User: The target is a bacterial DUF5615 domain-containing protein: MKLLFDENLSPKLVAALADVFPDSAHVDRAGLGSANDGTVWEYAREHGFTLVSKDSDFHEKSFLHGYPPKVIWIKRGNCTNKQIEMILRNKAEHIQAMINDPDAAFLILL

The starting binder is a nanobody: QVQLQESGGGLVMTGGSLRLSCAVSGRPFVPNMYAWFRQAPGKEREFVSGMDRFLGTTYSADSVKDRFTISRDKTKNTVYLQMNSLKPEDTAVYYCAATFTVDDEAIKSPSLYEYWGQGTQVTVSS

Structure prediction before any mutation:
């Protein structure tokens, strides 16, 4: 399962989580660092990514449009890059189950 | 919008059993965590039992452990609370709750849950 990290997350997460989420990317490295949410959404859909973001915009799109792409919203307030890495690592089994579940479109992590 | 509707409440004698149902509807995608809470008159809403749909893990308050069991029927998209060995102190309005948030540490907190049913009355008489 591969993740696409939104602008509000560190690009360092790609390497830090490569053992559990190989082939993940960050919007900056995909040439999407200035792209609007609609362009990022479509890129994730076309390339088979699960979108990860700290804000609610993609969660709201998921409610309106469903998947693809599937969405992870990290709803935790201010936190370090290490804390975000640990949240995703600790919930990797849940994330994998959500990605594989046709009844699931998004997941919220605190 | 996700909608939850409880049913199955009623009057039952001490030592009896009752099964509550919570029909989940409103969207093609289903919430990730489910719980039952209850509220007796003049008391705060308290956690009864909860489940993580992805991993199948269940949680129960100490006061209902070994007497109440939460389960889910995927085909009917319905969450159940099987209540056995009922006591008068189990008398309350029972609420079904659901969320798309996954958090093992907050599962007992009402604030984790985004969606709530209207409640069903359970009355346990002596």
């Amino acid at each position: 399962m591969k993740l696409l990290f939104d602008e509000n997350l560190s690009p360092k997460l790609v390497a830090a989580l490569a053992d559990v989420f190989p082939d993940s990317a960050h919007v900056d490295r995909a040439g999407l660092g200035s792209a609007n949410d609609g362009t990022v959404w479509e890129y994730a859909r076309e390339h088979g990514f699960t979108l990860v973001s700290k804000d609610s915009d993609f969660h709201e799109k998921s409610f309106l449009h469903g998947y693809p792409p599937k969405v992870i919203w990290i709803k935790r307030g201010n936190c370090t890059n290490k804390q975000i890495e640990m949240i995703l690592r600790n919930k990797a089994e849940h994330i994998q189950a959500m990605i594989n579940d046709p009844d699931a479109a998004f997941l919220i992590l605190l | 919008q996700v909608q939850l509707q409880e049913s199955g409440g009623g009057l039952v004698m001490t030592g009896g059993s009752l099964r509550l149902s919570c029909a989940v509807s409103g969207r093609p995608f289903v919430p990730n965590m489910y719980a039952w809470f209850r509220q007796a008159p003049g008391k705060e809403r308290e956690f009864v039992s909860g489940m993580d749909r992805f991993l199948g893990t269940t949680y129960s308050a100490d006061s209902v452990k070994d007497r109440f069991t939460i389960s889910r029927d995927k085909t009917k998209n319905t969450v159940y609370l099987q209540m056995n060995s009922l006591k008068p102190e189990d008398t309350a309005v029972y609420y079904c709750a659901a969320t798309f948030t996954v958090d093992d540490e907050a599962i007992k907190s009402p604030s984790l849950y985004e969606y709530w049913g209207q409640g069903t009355q359970v009355t346990v008489s002596s």

Where do they meet?

Expert: The site spans target helices around Phe63 and His94, a loop carrying Asp101 and Asp103, and the strand from Phe106 to Leu109. All three binder CDR loops reach it. Numbering is sequential along each chain, not by an antibody scheme. Every structure and binding effect here is computed, not measured.

User: Call the best design so far the parent sequence. My colleague thinks Phe54 to Tyr binds more poorly. Is that true?

Expert: Yes, weaker binding is predicted. In CDR2, Phe54 packs against target His94, Ala97, Met98, Asp101 and Ala104. Tyrosine loses Ala104, and binder Asn32 loses its hydrogen bond to the target's Phe106 backbone. The added hydroxyl may suit this partly nonpolar patch poorly.

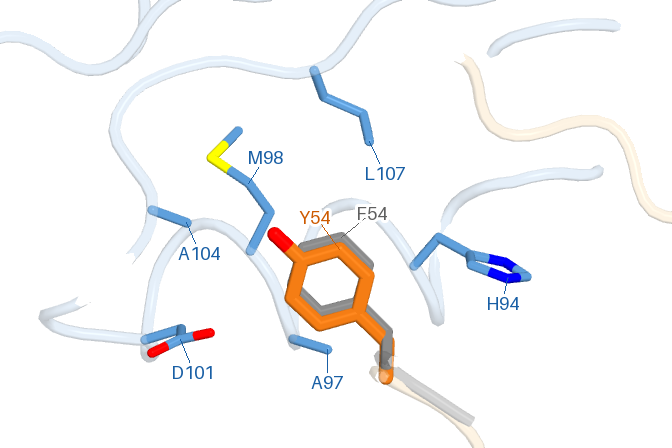
Phe54 to Tyr (old side chain gray, new orange) near target His94, Ala97 and Met98 (blue). Throughout, dashed lines are the polar contacts of just the one model drawn; a bond that most other predictions lack is treated as absent in the text.

User: Is Asn32 to Phe predicted to strengthen or weaken binding?

Expert: To weaken it. This CDR1 residue trades its hydrogen bond to target Phe106 for packing on His94 and Leu107. The ring may be too bulky so close to the strand.

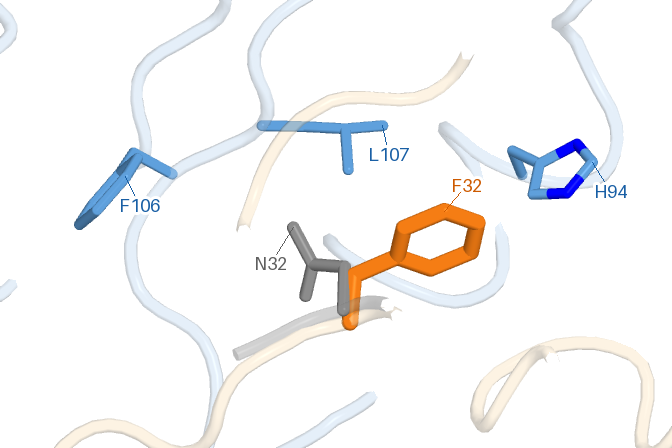
Asn32 to Phe near target His94, Phe106 and Leu107.

User: True or false: Asp103 to Asn with Glu114 to Tyr binds less tightly.

Expert: True, as modelled. Both are peripheral CDR3 positions. Residue 103 grazes target Leu110 either way, while residue 114 loses a faint contact with Ile108. Binder Asn32's hydrogen bond also goes, but these small changes leave the drop largely unexplained.

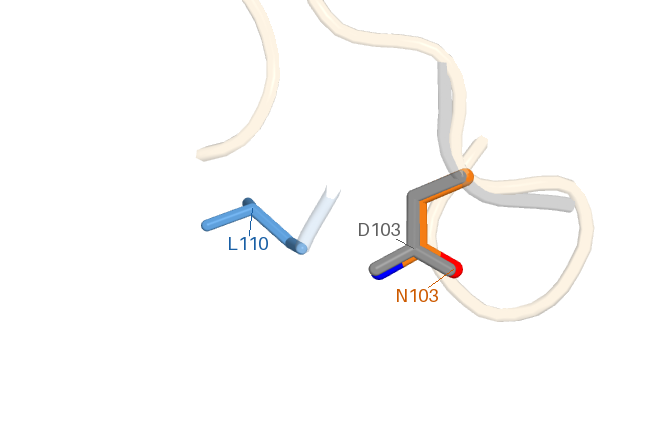
Binder Asp103 to Asn near target Leu110.

User: Does Pro28 to His bind more poorly, as my colleague suspects?

Expert: No, predicted binding is comparable, and the parent sequence stays. In CDR1, proline only brushes target Asp103, and histidine finds no lasting partner. Binder Val30 gains packing on that aspartate while Arg27 loses packing on target Phe63.

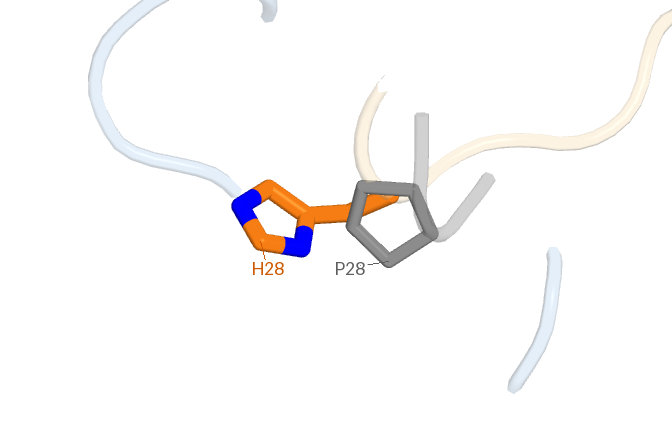
Pro28 to His, with no target residue near enough to draw.

User: Does Thr101 to Ala with Asp104 to His strengthen or weaken binding?

Expert: It is predicted to weaken it. In CDR3, alanine keeps threonine's packing on target Ile108 and Leu110. Histidine forfeits the salt bridge to target Lys91, only skimming it and His94. The lost charge pair is a plausible cause, though neither substitution appears alone.

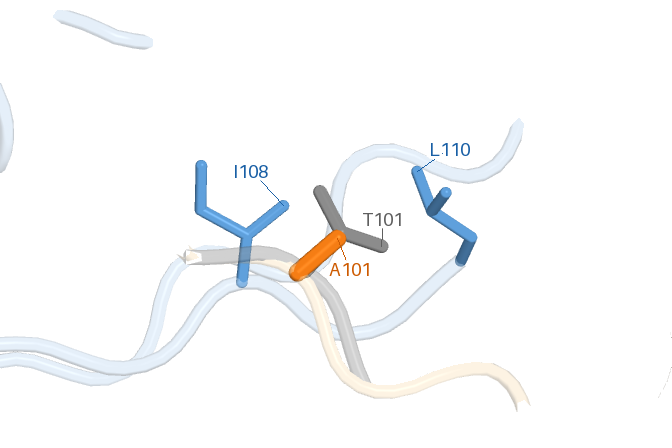
Binder Thr101 to Ala near target Ile108 and Leu110.

User: True or false: Phe54 to Tyr with Asp103 to Tyr binds less tightly.

Expert: True, by prediction. Binder Tyr103 rests against target Leu110 more than aspartate does, but Tyr54 again loses target Ala104, and Asn32's hydrogen bond disappears. The extra packing apparently cannot offset Tyr54.

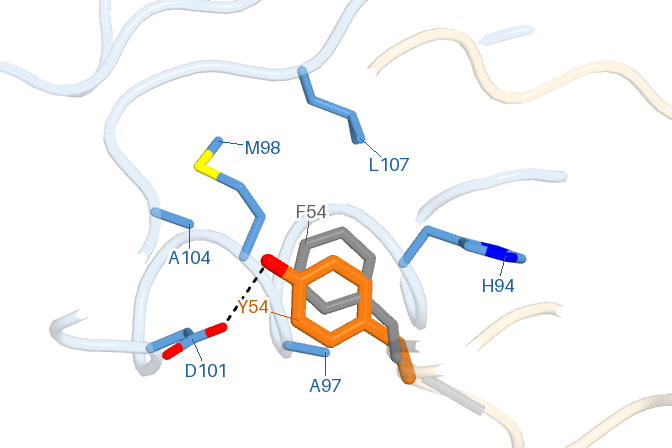
Phe54 to Tyr near target His94, Ala97 and Met98.

User: My colleague expects Val102 to Thr to bind more poorly. Your opinion?

Expert: The prediction agrees. This CDR3 valine packs on target Lys91, His94 and Leu107, and pairs backbones with Ile108. Threonine keeps the pairing but packs only on His94. Binder Phe100 also loses hold of Ile108, and Asn32 of Phe106. The shapes are similar, so swapping a methyl for a hydroxyl probably disturbs a spot that favors nonpolar atoms.

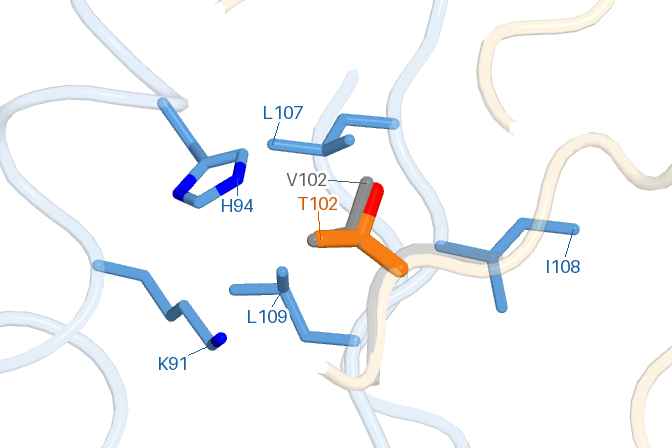
Val102 to Thr near target Lys91, His94, Leu107 and Ile108.

User: Is Phe100 to Val expected to strengthen or weaken binding?

Expert: To weaken it greatly. This CDR3 ring lies against target Phe63, Phe106 and Ile108, with a backbone hydrogen bond to Ile108. Valine loses that bond and Phe63. It is hydrophobic, but probably too small to cover this surface.

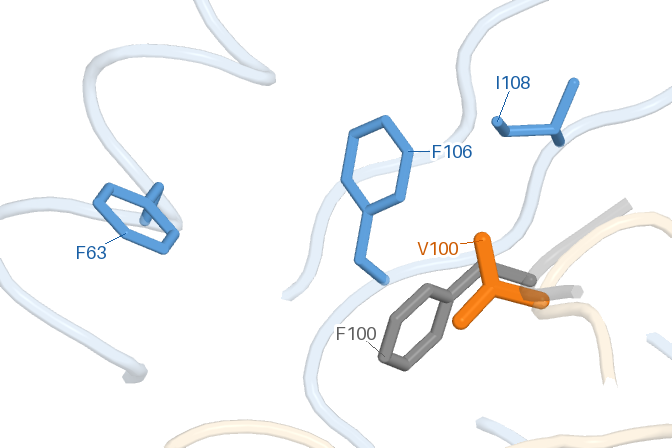
Phe100 to Val near target Phe63, Phe106 and Ile108.

User: True or false: Arg53 to Thr with Phe100 to Val binds less tightly.

Expert: True, predicted binding is far weaker. CDR2 loses its salt bridge to target Asp101. Val100 again misses Phe63, though its backbone bond survives here. Since Val100 alone is so costly, the arginine's worth remains unclear.

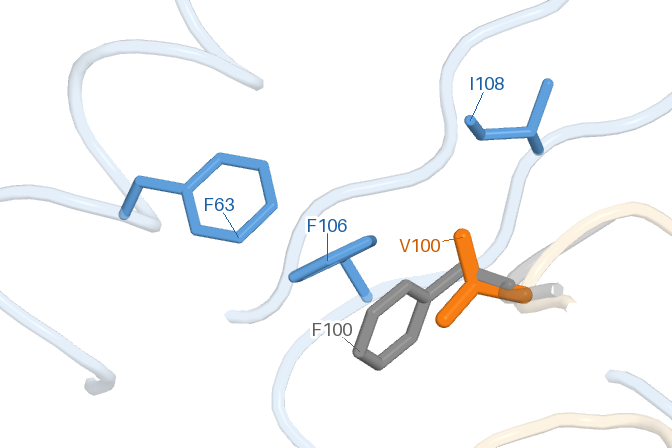
Phe100 to Val near target Phe63, Phe106 and Ile108.

User: Is my colleague right that Asn32 to Lys binds more poorly?

Expert: Yes, much more poorly in the prediction. No reliable bound arrangement emerges, so new contacts cannot be read. A long, charged side chain may not fit where asparagine meets the target's Phe106 backbone.

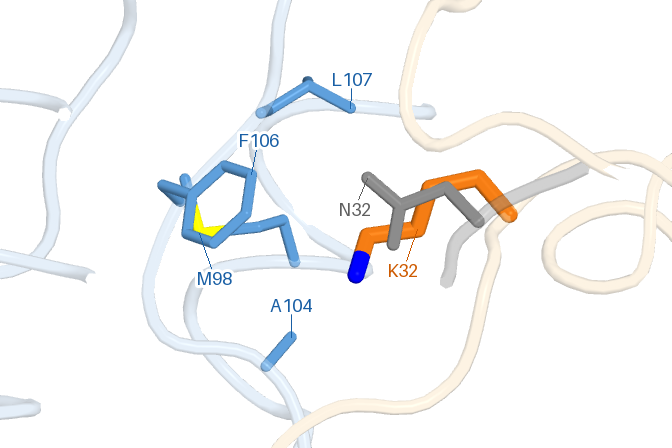
Asn32 to Lys near target Met98, Phe106 and Leu107.

User: Does Phe54 to His with Phe100 to Met strengthen or weaken binding?

Expert: It is predicted to weaken it sharply. His54 loses target His94 and Ala104, Met100 loses Phe63, and binder Val30 loses its backbone bond to target Asp103. Both hydrophobic contact areas seem to suffer, but the blame cannot be divided.

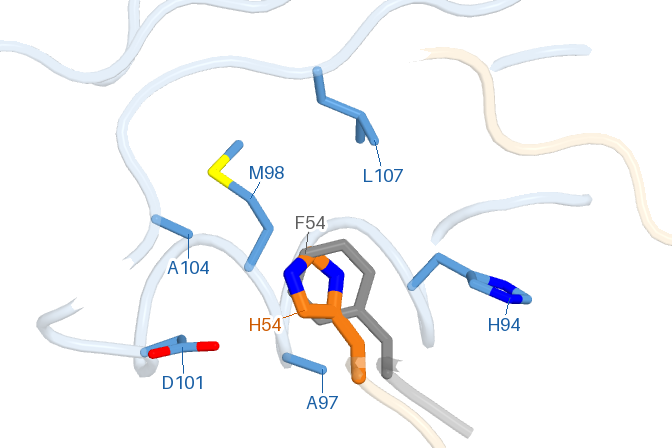
Phe54 to His near target Ala97, Met98 and Asp101.

User: True or false: Val30 to Asn binds less tightly.

Expert: False; predicted binding is roughly equal. This CDR1 position bonds to target Asp103 through its backbone, which asparagine does too. Binder Lys74 gains a salt bridge to that aspartate without evident benefit, and the parent sequence stays.

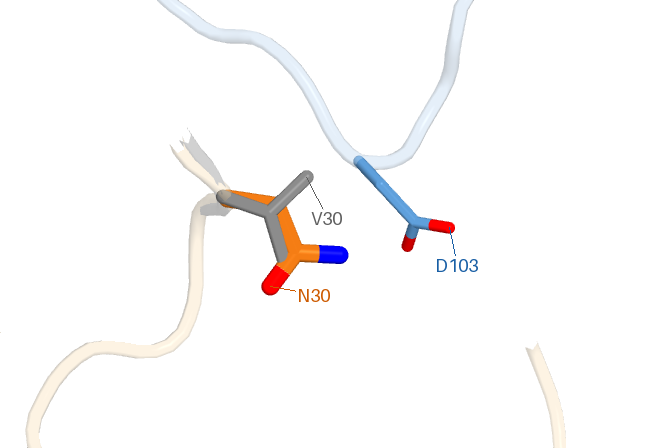
Val30 to Asn near target Asp103.

User: My colleague thinks Asn32 to Ser binds more poorly. Does it?

Expert: No, modelled binding is comparable, so the parent sequence is unchanged. Serine loses the bond to target Phe106 and just grazes Leu107, while binder Phe54 gains packing on Leu107. Staying small and uncharged seems to matter more here than the hydrogen bond.

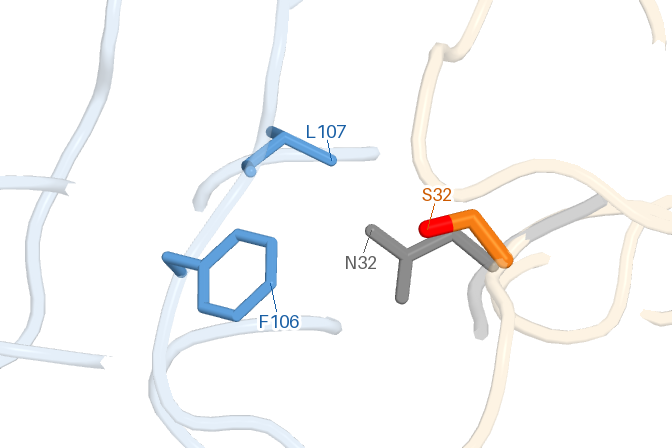
Asn32 to Ser near target Phe106 and Leu107.

User: Does Asn32 to Lys with Phe100 to Gln strengthen or weaken binding?

Expert: The prediction is far weaker binding, with no trustworthy placement on the target. A polar glutamine seems ill suited to target Phe106 and Ile108, but Lys32 alone already has this effect, so glutamine's share is unknown.

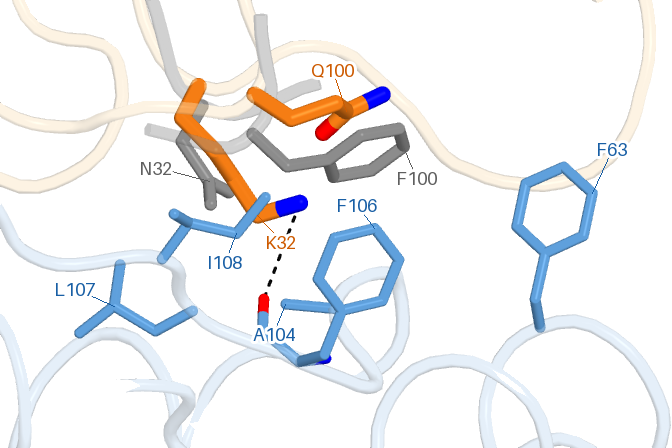
Asn32 to Lys and Phe100 to Gln near target Phe63, Phe106, Leu107 and Ile108.

User: True or false: Phe54 to Arg binds less tightly.

Expert: True, and by a wide predicted margin. Arginine gains a salt bridge to target Asp101 but loses His94 and Ala104, and binder Asn32's hydrogen bond goes. The charge pair apparently cannot repay placing a charged group against target Ala97 and Met98.

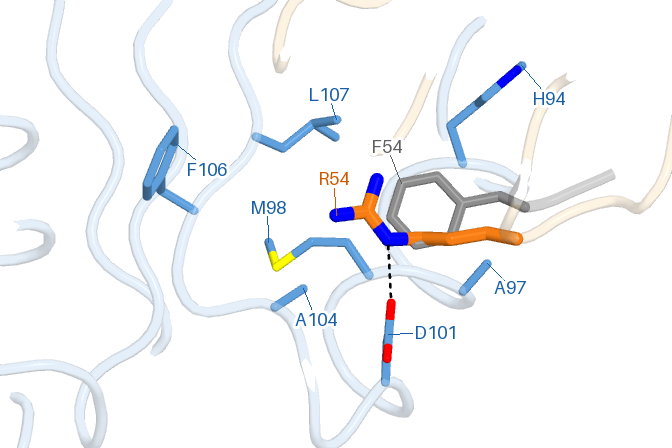
Phe54 to Arg near target Ala97, Met98 and Asp101.

User: Does Asn32 to Glu bind more poorly, as my colleague believes?

Expert: Yes, the mutant is predicted to be much weaker. Glutamate exchanges the bond to target Phe106 for packing on Leu107. Together with lysine, this suggests that a long side chain of either charge fits badly here.

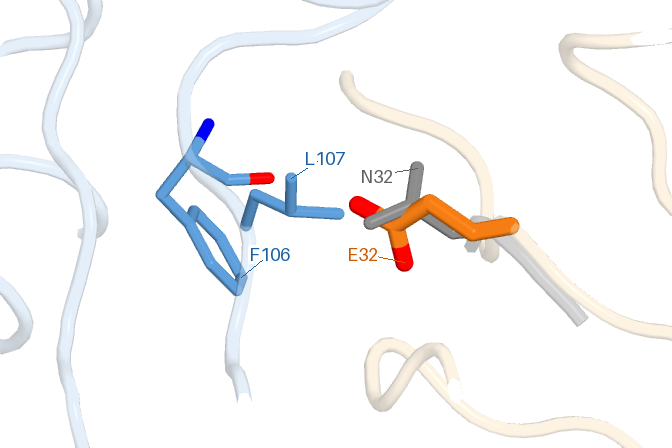
Asn32 to Glu near target Phe106 and Leu107.

User: Does Pro28 to His with Phe29 to Ser strengthen or weaken binding?

Expert: It is predicted to strengthen it, and this mutant becomes the parent sequence. Phe29 packs on target Gly66, Tyr67, Asp103, Ala104 and Ala105. Serine instead hydrogen-bonds to the Ala105 backbone and packs on Ala105 and Phe106. His28, unlike the nearly idle proline, bonds to the target's Leu64 backbone and packs on His65 and Gly66. Histidine alone changes little, so removing the ring may let CDR1 settle differently, though Ser29 is never seen alone.

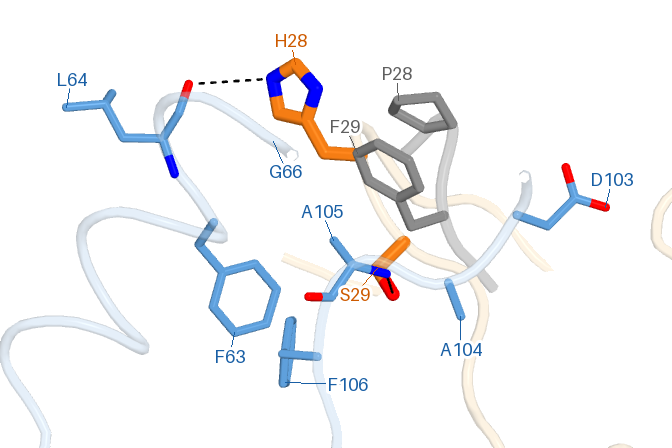
Pro28 to His and Phe29 to Ser near target Leu64, Gly66, Ala105 and Phe106.

User: True or false: Phe54 to Leu binds less tightly than this new parent sequence.

Expert: False; it is predicted to bind more tightly and is carried forward. Leucine keeps target His94, Ala97 and Met98 while dropping Asp101 and Ala104, and binder Val102 stops packing on Lys91. Those losses do not explain a gain, but a compact, wholly nonpolar side chain may fit the helix better.

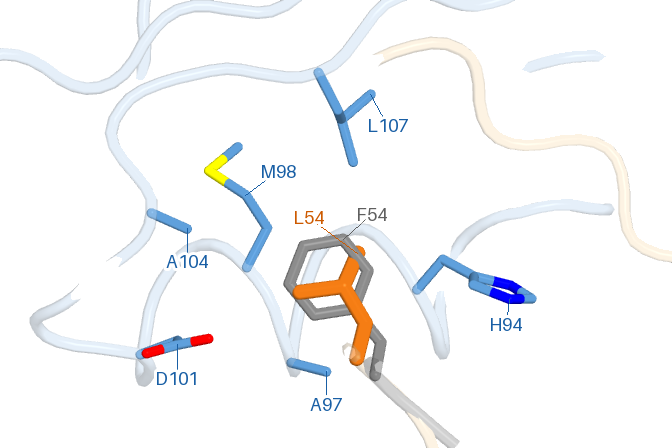
Phe54 to Leu near target His94, Ala97 and Met98.

User: Which design is best overall?

Expert: The one carrying Pro28 to His, Phe29 to Ser and Phe54 to Leu: QVQLQESGGGLVMTGGSLRLSCAVSGRHSVPNMYAWFRQAPGKEREFVSGMDRLLGTTYSADSVKDRFTISRDKTKNTVYLQMNSLKPEDTAVYYCAATFTVDDEAIKSPSLYEYWGQGTQVTVSS

Its predicted binding is far better than the start's, and its interface is modelled with confidence.

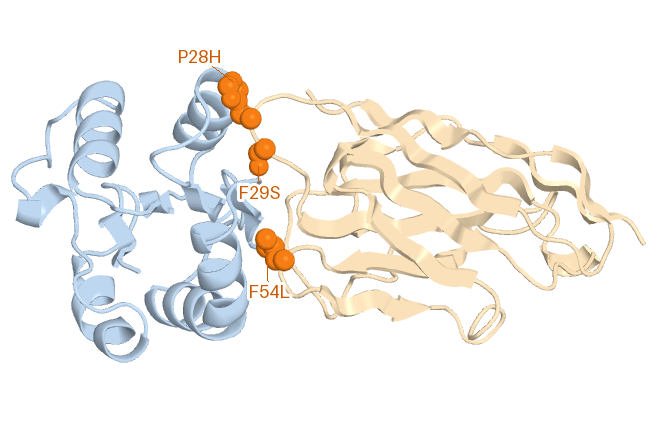
The final complex, target pale blue and binder pale orange, with changed side chains as orange spheres.

User: What does this target want from a binder?

Expert: The predictions favor backbone pairing with its strand, supported by nonpolar side chains. Binder Phe100 and Val102 both hydrogen-bond to target Ile108, with the large ring covering Phe106 and Ile108 and the valine meeting His94 and Leu107. Binder position 54 favors leucine against the target's His94, Ala97 and Met98.

In CDR1, the predictions favor His28 and Ser29 together, bonding to the target backbone, and a small, neutral residue at 32, while 30 accepts valine or asparagine. Binder Arg53 and Asp104 keep salt bridges to target Asp101 and Lys91, though neither's value is isolated. Avoid bulk or charge at binder position 32, polar or charged groups at 54, a hydroxyl at 102, and a smaller side chain at 100.